# Side-chain replacements in a minibinder against the actinorhodin acyl carrier protein

The binder covered a largely helical surface of the actinorhodin polyketide synthase acyl carrier protein from Actinomycetota, where exposed leucines lie among acidic and polar residues. The 93-residue minibinder met this surface with its second and third helices.

Target sequence: MARFTVDDIRRILRECAGEPDSVDLDSDIGSVAFEDMGYDSLARLELAARIQQEFLVAIPDEKVEELKTPDDVVGYVTSRIPAA

Starting binder: SHEVGEVIRLFEEGERILDAANEALDAGDERRTFRLKDEFMRTMKRGYRIAKREYDRFEREGNEEMVEVVEELFEMYDRIKKRAAPFWRKLYQ

Co-folded model of the target and the binder:
Amino acid sequence: MARFTVDDIRRILRECAGEPDSVDLDSDIGSVAFEDMGYDSLARLELAARIQQEFLVAIPDEKVEELKTPDDVVGYVTSRIPAA
Amino acid sequence: SHEVGEVIRLFEEGERILDAANEALDAGDERRTFRLKDEFMRTMKRGYRIAKREYDRFEREGNEEMVEVVEELFEMYDRIKKRAAPFWRKLYQ
């Protein structure tokens, strides 16, 4: 199983929601809130569904609201990926 | 206000688009499904951005009545978001 990093979030957001107006996705976005990048709650739900598809880690809908930044998502997903 | 009406119109349009996206998905029409999904996302994003801007303005102005009105729009957004969750699960399974 591949590692999960902020690069994966960058890729998925581009594919699903496109480039944000206010932030360069190629910058250090790990601690930037999704809302500050212009990604609303719906975009975050789609991100979670894509993560479940690609990495086989379920993120409950209510948990998605708690994961405010890419670093939060990486922390949650990494803690659920089985040891290889 | 004019902005509140616009948000309502956008969220109602979003609901119609989501229904169409679900129909396209159930019919196996992949191209149409993704086109409608993108339209749904754009429509809801526009409405949310207006609502958020109006919320922040009314809050700064101390206009509690209008803050409560915009809170109802956020509740509408949340209801639509909850209806969209099964669509995402089907689309990306």

All structures and binding outcomes here were computed, not measured. Each design was made from, and compared with, the best so far, called the incumbent.

## 1. Tyr92Glu

Binder Tyr92, in helix 3, hydrogen-bonded to target Glu46 and lay against Glu46, Ala49, Arg50 and Gln53. Introducing glutamate gave far looser predicted binding. No reliable pose emerged. The replacement probably sacrificed ring packing while bringing a negative charge near target Glu46.

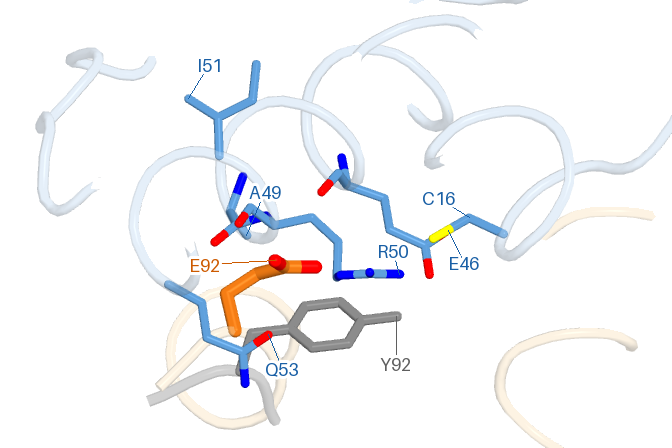
Tyr92Glu overlaid on the earlier pose, with the old side chain gray, the new one orange and target residues, including Glu46 and Arg50, blue. Dashes in these pictures mark polar contacts in a single prediction; the text follows the consensus of the predictions, so the two can differ.

## 2. Trp88Tyr + Tyr92Ile

Binder Trp88 rested on target Leu45 and Glu46, one helical turn from the binder's Tyr92. The computed verdict on the pair was greatly reduced binding. Tyr88 kept those contacts, whereas Ile92 touched target Ala49, Gln52 and Gln53 but left Glu46 and Arg50. The missing hydrogen bond to Glu46 was a plausible cause, although neither replacement was isolated.

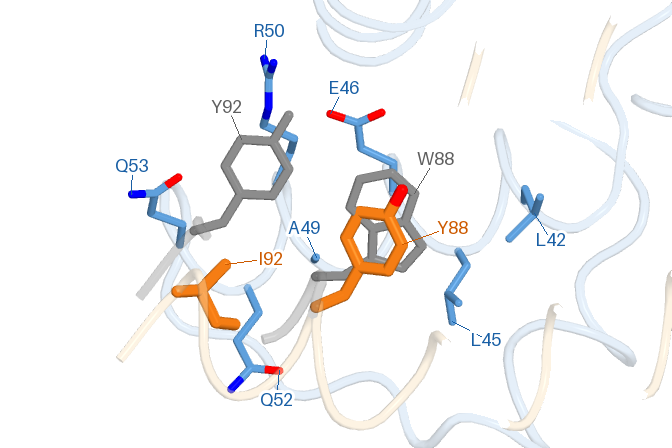
Trp88Tyr + Tyr92Ile beside target Leu45, Glu46, Ala49 and Gln53.

## 3. Lys37Ile + Gln93Met

Binder Lys37, in helix 2, formed a salt bridge with target Glu46 and a hydrogen bond to the Cys16 backbone; the binder's terminal Gln93 only grazed target Gln53. The pair made predicted binding much weaker. The binder could not be placed with confidence. Isoleucine can make neither polar interaction, so position 37 was the likelier culprit.

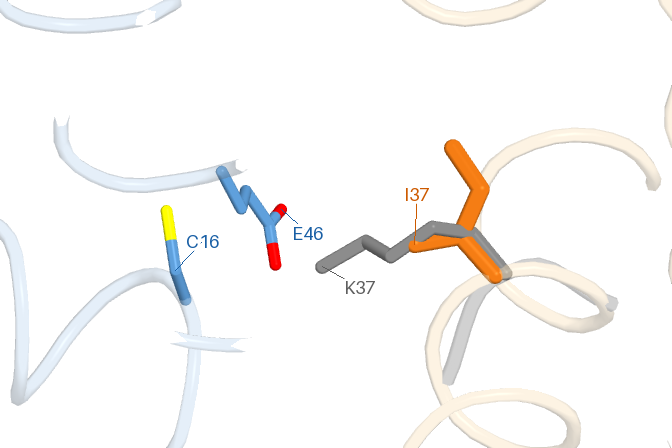
Lys37Ile overlaid on the earlier pose, with target Cys16 and Glu46.

## 4. Trp88Lys

Lysine replaced the binder's indole over target Leu45 and Glu46. Predicted affinity, set against the incumbent, came out far behind. No dependable pose was found. A flexible, charged chain presumably could not cover the leucine as a ring did, even with an acid nearby.

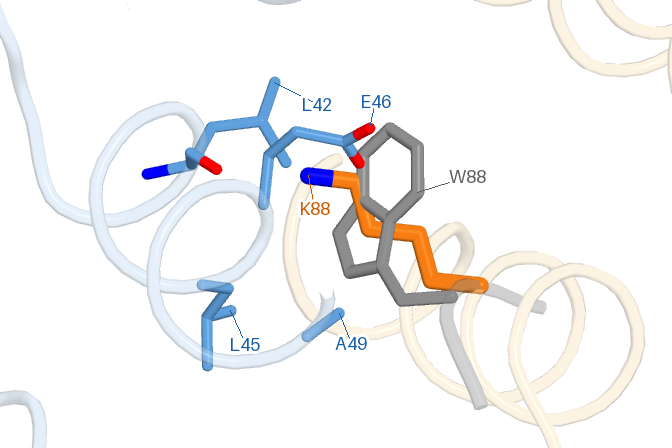
Trp88Lys with target Leu42, Leu45, Glu46 and Ala49.

## 5. Lys45Leu

Binder Lys45, in helix 2, lightly brushed target Gly38 and Asp40. With leucine installed, the design was modelled as a far inferior binder. Leu45 of the binder settled on target Ala17, the pose shifted, and binder Met44 and Tyr77 lost contact with target Leu42. The new hydrophobic contact may have drawn the binder out of register.

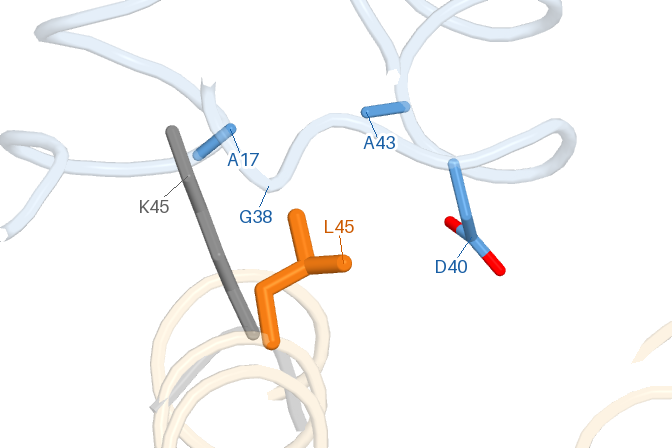
Lys45Leu, with the old binder overlaid on the new pose, near target Ala17, Gly38 and Asp40.

## 6. Trp88Phe

Phenylalanine replaced the binder's tryptophan on target Leu45 and Glu46. Predicted affinity afterwards stood above that of the incumbent, and Trp88Phe was carried forward. Phe88 touched the same residues, so the contacts did not explain the gain; a smaller, wholly nonpolar ring may simply have fitted better.

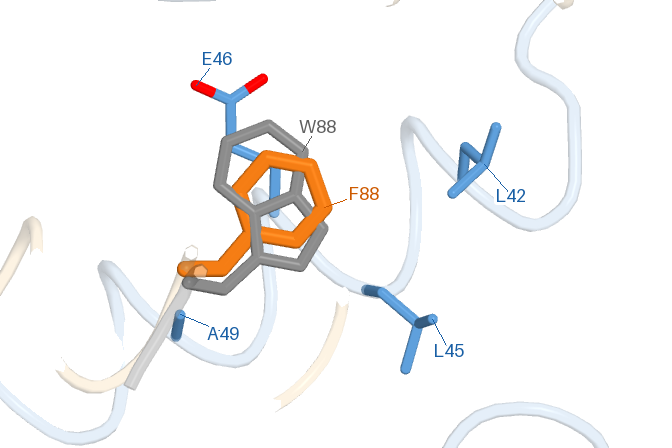
Trp88Phe with target Leu42, Leu45, Glu46 and Ala49.

## 7. Lys81Pro

Binder Lys81, in helix 3, hydrogen-bonded to target Ser41 and lay along Ser41, Leu42 and Leu45. Introducing proline left predicted binding about steady, and the incumbent stayed. Pro81 touched only target Leu42, and binder Lys37 and Tyr77 lost hydrogen bonds to the target backbone. The lysine appeared dispensable, even when exchanged for a residue that usually strains helices.

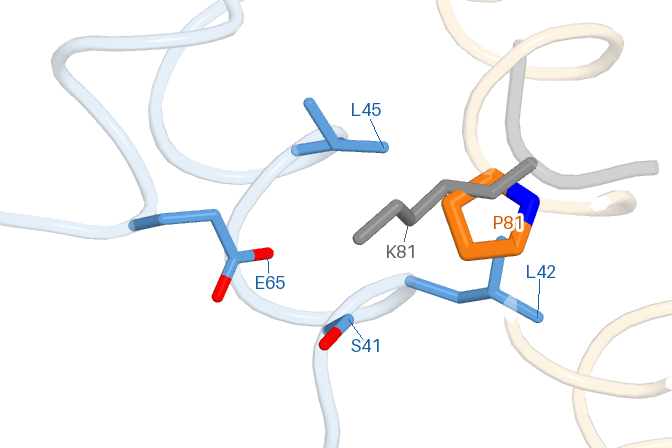
Lys81Pro with target Ser41, Leu42, Leu45 and Glu65.

## 8. Lys37Leu + Arg49Glu

On binder helix 2, Lys37 and Arg49 formed salt bridges with target Glu46 and Asp21, respectively. The computed verdict was reduced binding. Leu37 scarcely reached Glu46, and Glu49 found no lasting partner. Losing charge pairing with an acidic surface probably mattered, but the cost could not be divided between the replacements.

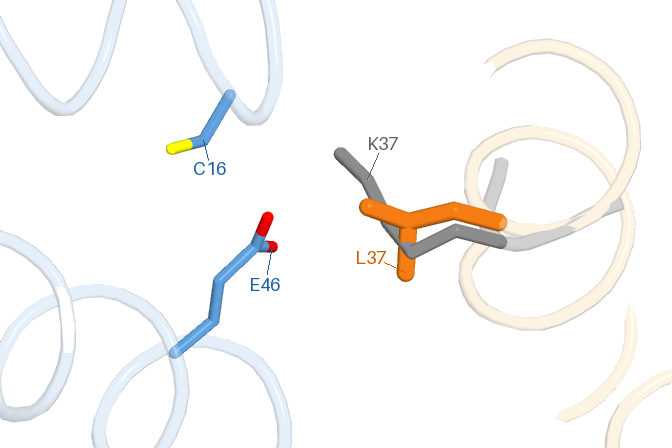
Lys37Leu with target Cys16 and Glu46.

## 9. Tyr92Gly

Glycine removed the binder side chain that spanned target Glu46, Ala49, Arg50 and Gln53. This made predicted binding much weaker. Gly92 held only a backbone hydrogen bond with Gln53, and binder Lys37, Lys45 and Tyr77 lost bonds to the target backbone. The tyrosine thus seemed to steady the wider interface.

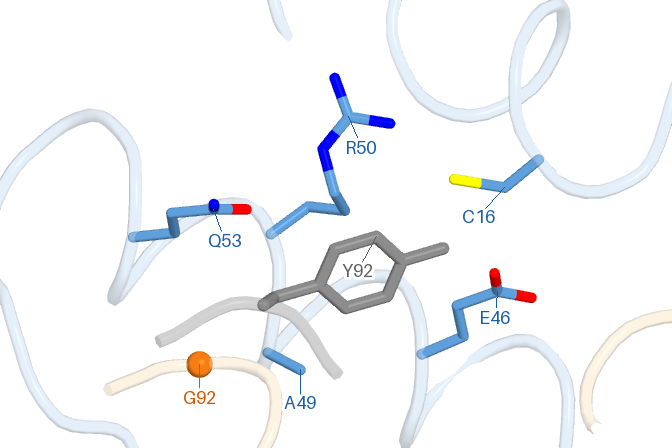
Tyr92Gly with target Glu46, Ala49, Arg50 and Gln53.

## 10. Met41Arg + Lys45Gln

In the incumbent's helix 2, Met41 sat against target Leu42 and Ala43, and Lys45 hydrogen-bonded to the target's Gly38 backbone. The variant's predicted affinity came out about even, and it was not kept. Arg41 moved onto target Ala17, while Gln45 preserved the Gly38 bond, suggesting that a neutral polar group could serve there.

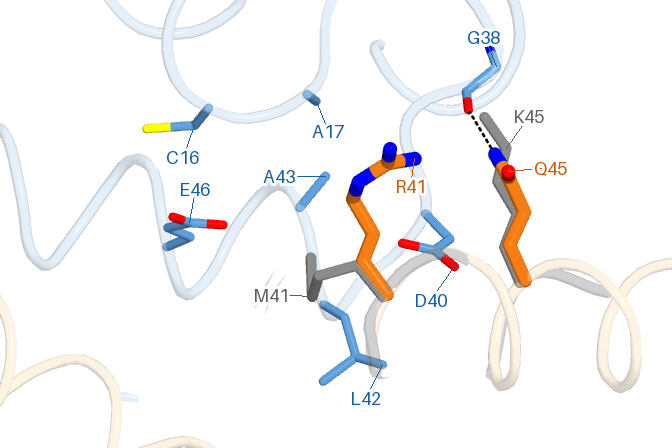
Met41Arg + Lys45Gln with target Ala17, Gly38, Leu42 and Ala43.

## 11. Lys37Leu + Tyr92Phe

Binder Lys37 and Tyr92 both made polar contacts with target Glu46. With leucine and phenylalanine installed, the design was predicted to be a far inferior binder. Leu37 barely reached Glu46, and Phe92 kept only target Ala49, Arg50 and Gln53. Depriving the carboxylate of both partners was the likely cause.

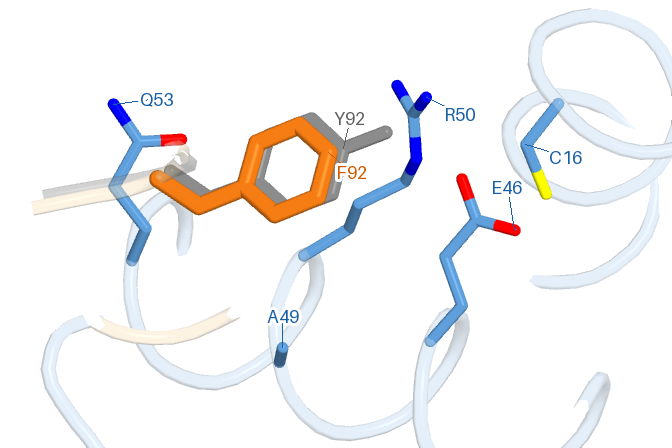
Tyr92Phe with target Cys16, Glu46, Ala49, Arg50 and Gln53.

## 12. Lys45His

Histidine replaced the binder lysine that bonded to the target's Gly38 backbone. Predicted affinity stood roughly level with that of the incumbent, which was retained. His45 hydrogen-bonded to target Asp40 instead, apparently an even trade. Binder Arg49 also lost its salt bridge to target Asp21, hinting that this pairing was not essential.

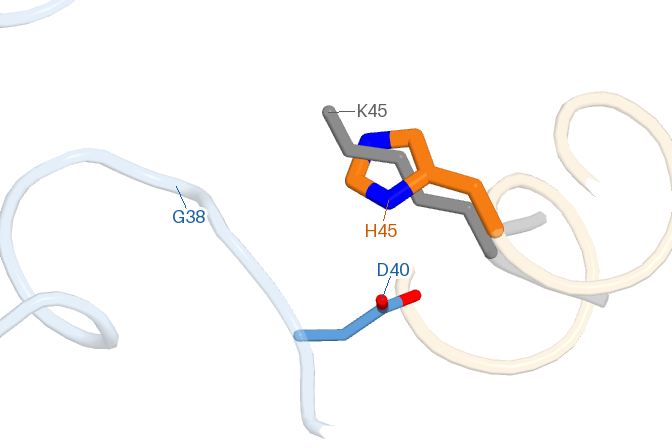
Lys45His with target Gly38 and Asp40.

## 13. Met41Trp + Phe88Trp

Binder Met41 touched target Leu42 and Ala43, while binder Phe88 covered target Leu45 and Glu46. Introducing both tryptophans gave far looser predicted binding. The pose was uncertain. Phe88Trp undid the earlier gain, and a bulky ring at binder position 41 may also have crowded the interface.

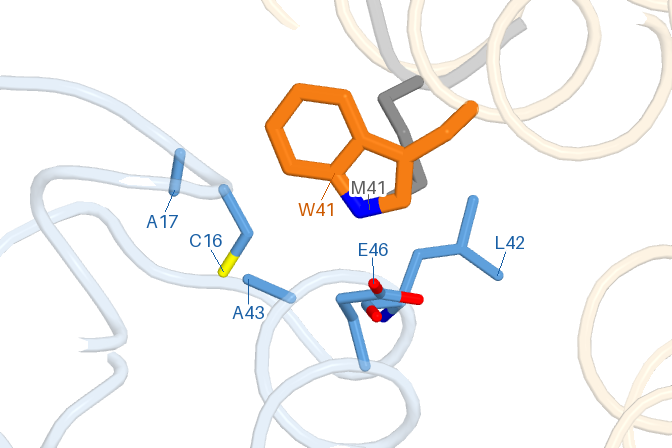
Met41Trp with target Ala17, Leu42, Ala43 and Glu46.

## 14. Ala85Trp

Binder Ala85, in helix 3, made only glancing contact with target Leu45 and Asp61. The computed verdict on tryptophan was essentially unchanged binding, so alanine stayed. Trp85 spread over target Leu45, Ala48, Ala49, Gln52 and Asp61, but binder Arg89 lost its salt bridge to Asp61. The gain and loss may have cancelled.

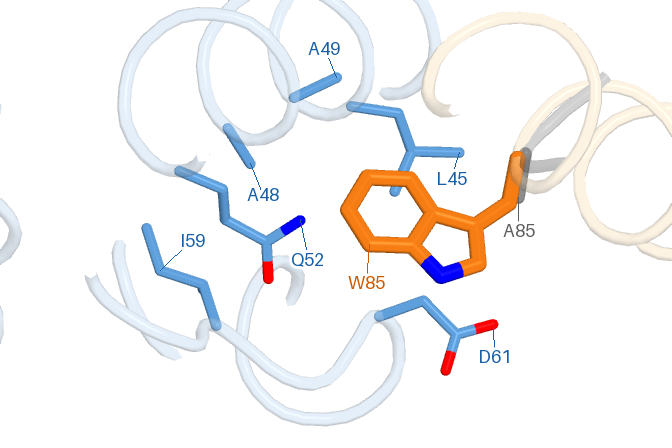
Ala85Trp with target Leu45, Ala48, Gln52 and Asp61.

## 15. Met41Ser + Lys81Ala

Binder Met41 and Lys81 both leaned on target Leu42, and the lysine also bonded to target Ser41. Shortening both made predicted binding stronger, and the design became the incumbent. Binder Ser41 just skimmed target Glu46, and Ala81 still touched Leu42. Binder Tyr77 gained packing on target Asp40 and a hydrogen bond to the target's Ser41 backbone. Smaller side chains perhaps let the tyrosine seat better, though neither replacement could be credited alone.

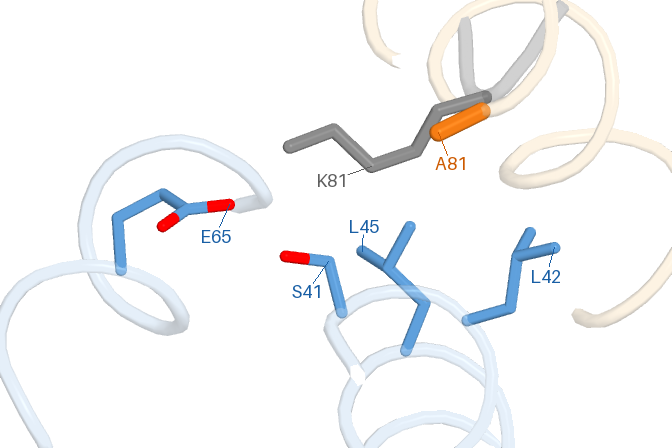
Lys81Ala with target Ser41, Leu42, Leu45 and Glu65.

## 16. Tyr92Phe

This replacement removed only the hydroxyl through which binder Tyr92 bonded to target Glu46. Predicted affinity came out far behind the incumbent's. Phe92 still lay against target Glu46, Ala49, Arg50 and Gln53 but made no hydrogen bonds to them, and binder Tyr77 lost hold of target Ser41. Ring packing alone therefore appeared insufficient.

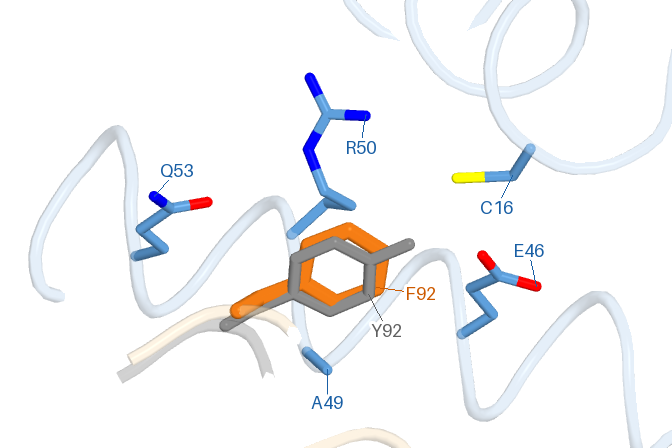
Tyr92Phe beside target Glu46, Ala49, Arg50 and Gln53.

## The best design and the target's preferences

The best design was design 15, which carried Met41Ser + Lys81Ala + Trp88Phe. It was predicted to bind far better than the starting binder, with a confidently modelled interface.

Final binder: SHEVGEVIRLFEEGERILDAANEALDAGDERRTFRLKDEFSRTMKRGYRIAKREYDRFEREGNEEMVEVVEELFEMYDRIAKRAAPFFRKLYQ

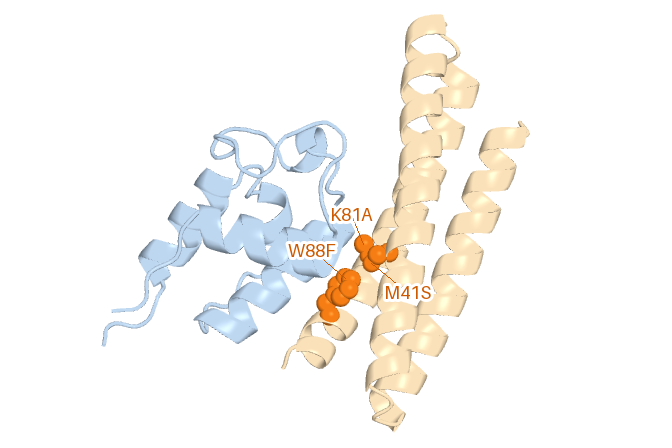
The final complex, with the target pale blue, the binder pale orange and the side chains of Met41Ser + Lys81Ala + Trp88Phe as orange spheres.

The predictions favored polar partners for target Glu46. The clearest was binder Tyr92, where even removing the hydroxyl was very costly. Binder Lys37 also appeared valuable, although it was only replaced alongside other residues.

Over target Leu42 and Leu45, they favored nonpolar cover, supplied by binder Phe40, Met44, Tyr77, Ala81, Ala85 and Phe88, with Tyr77 also hydrogen-bonding to target Asp40 and the adjoining backbone. Phenylalanine was the best residue tried at binder position 88, and small residues at 41 and 81 were favored as a pair. Binder position 45 accepted side chains capable of hydrogen bonding, while extra bulk at 85 brought no net benefit.

The predictions argued against lysine at binder position 88, leucine at 45, tryptophans at 41 and 88 together, and replacements that stripped target Glu46 of a polar partner.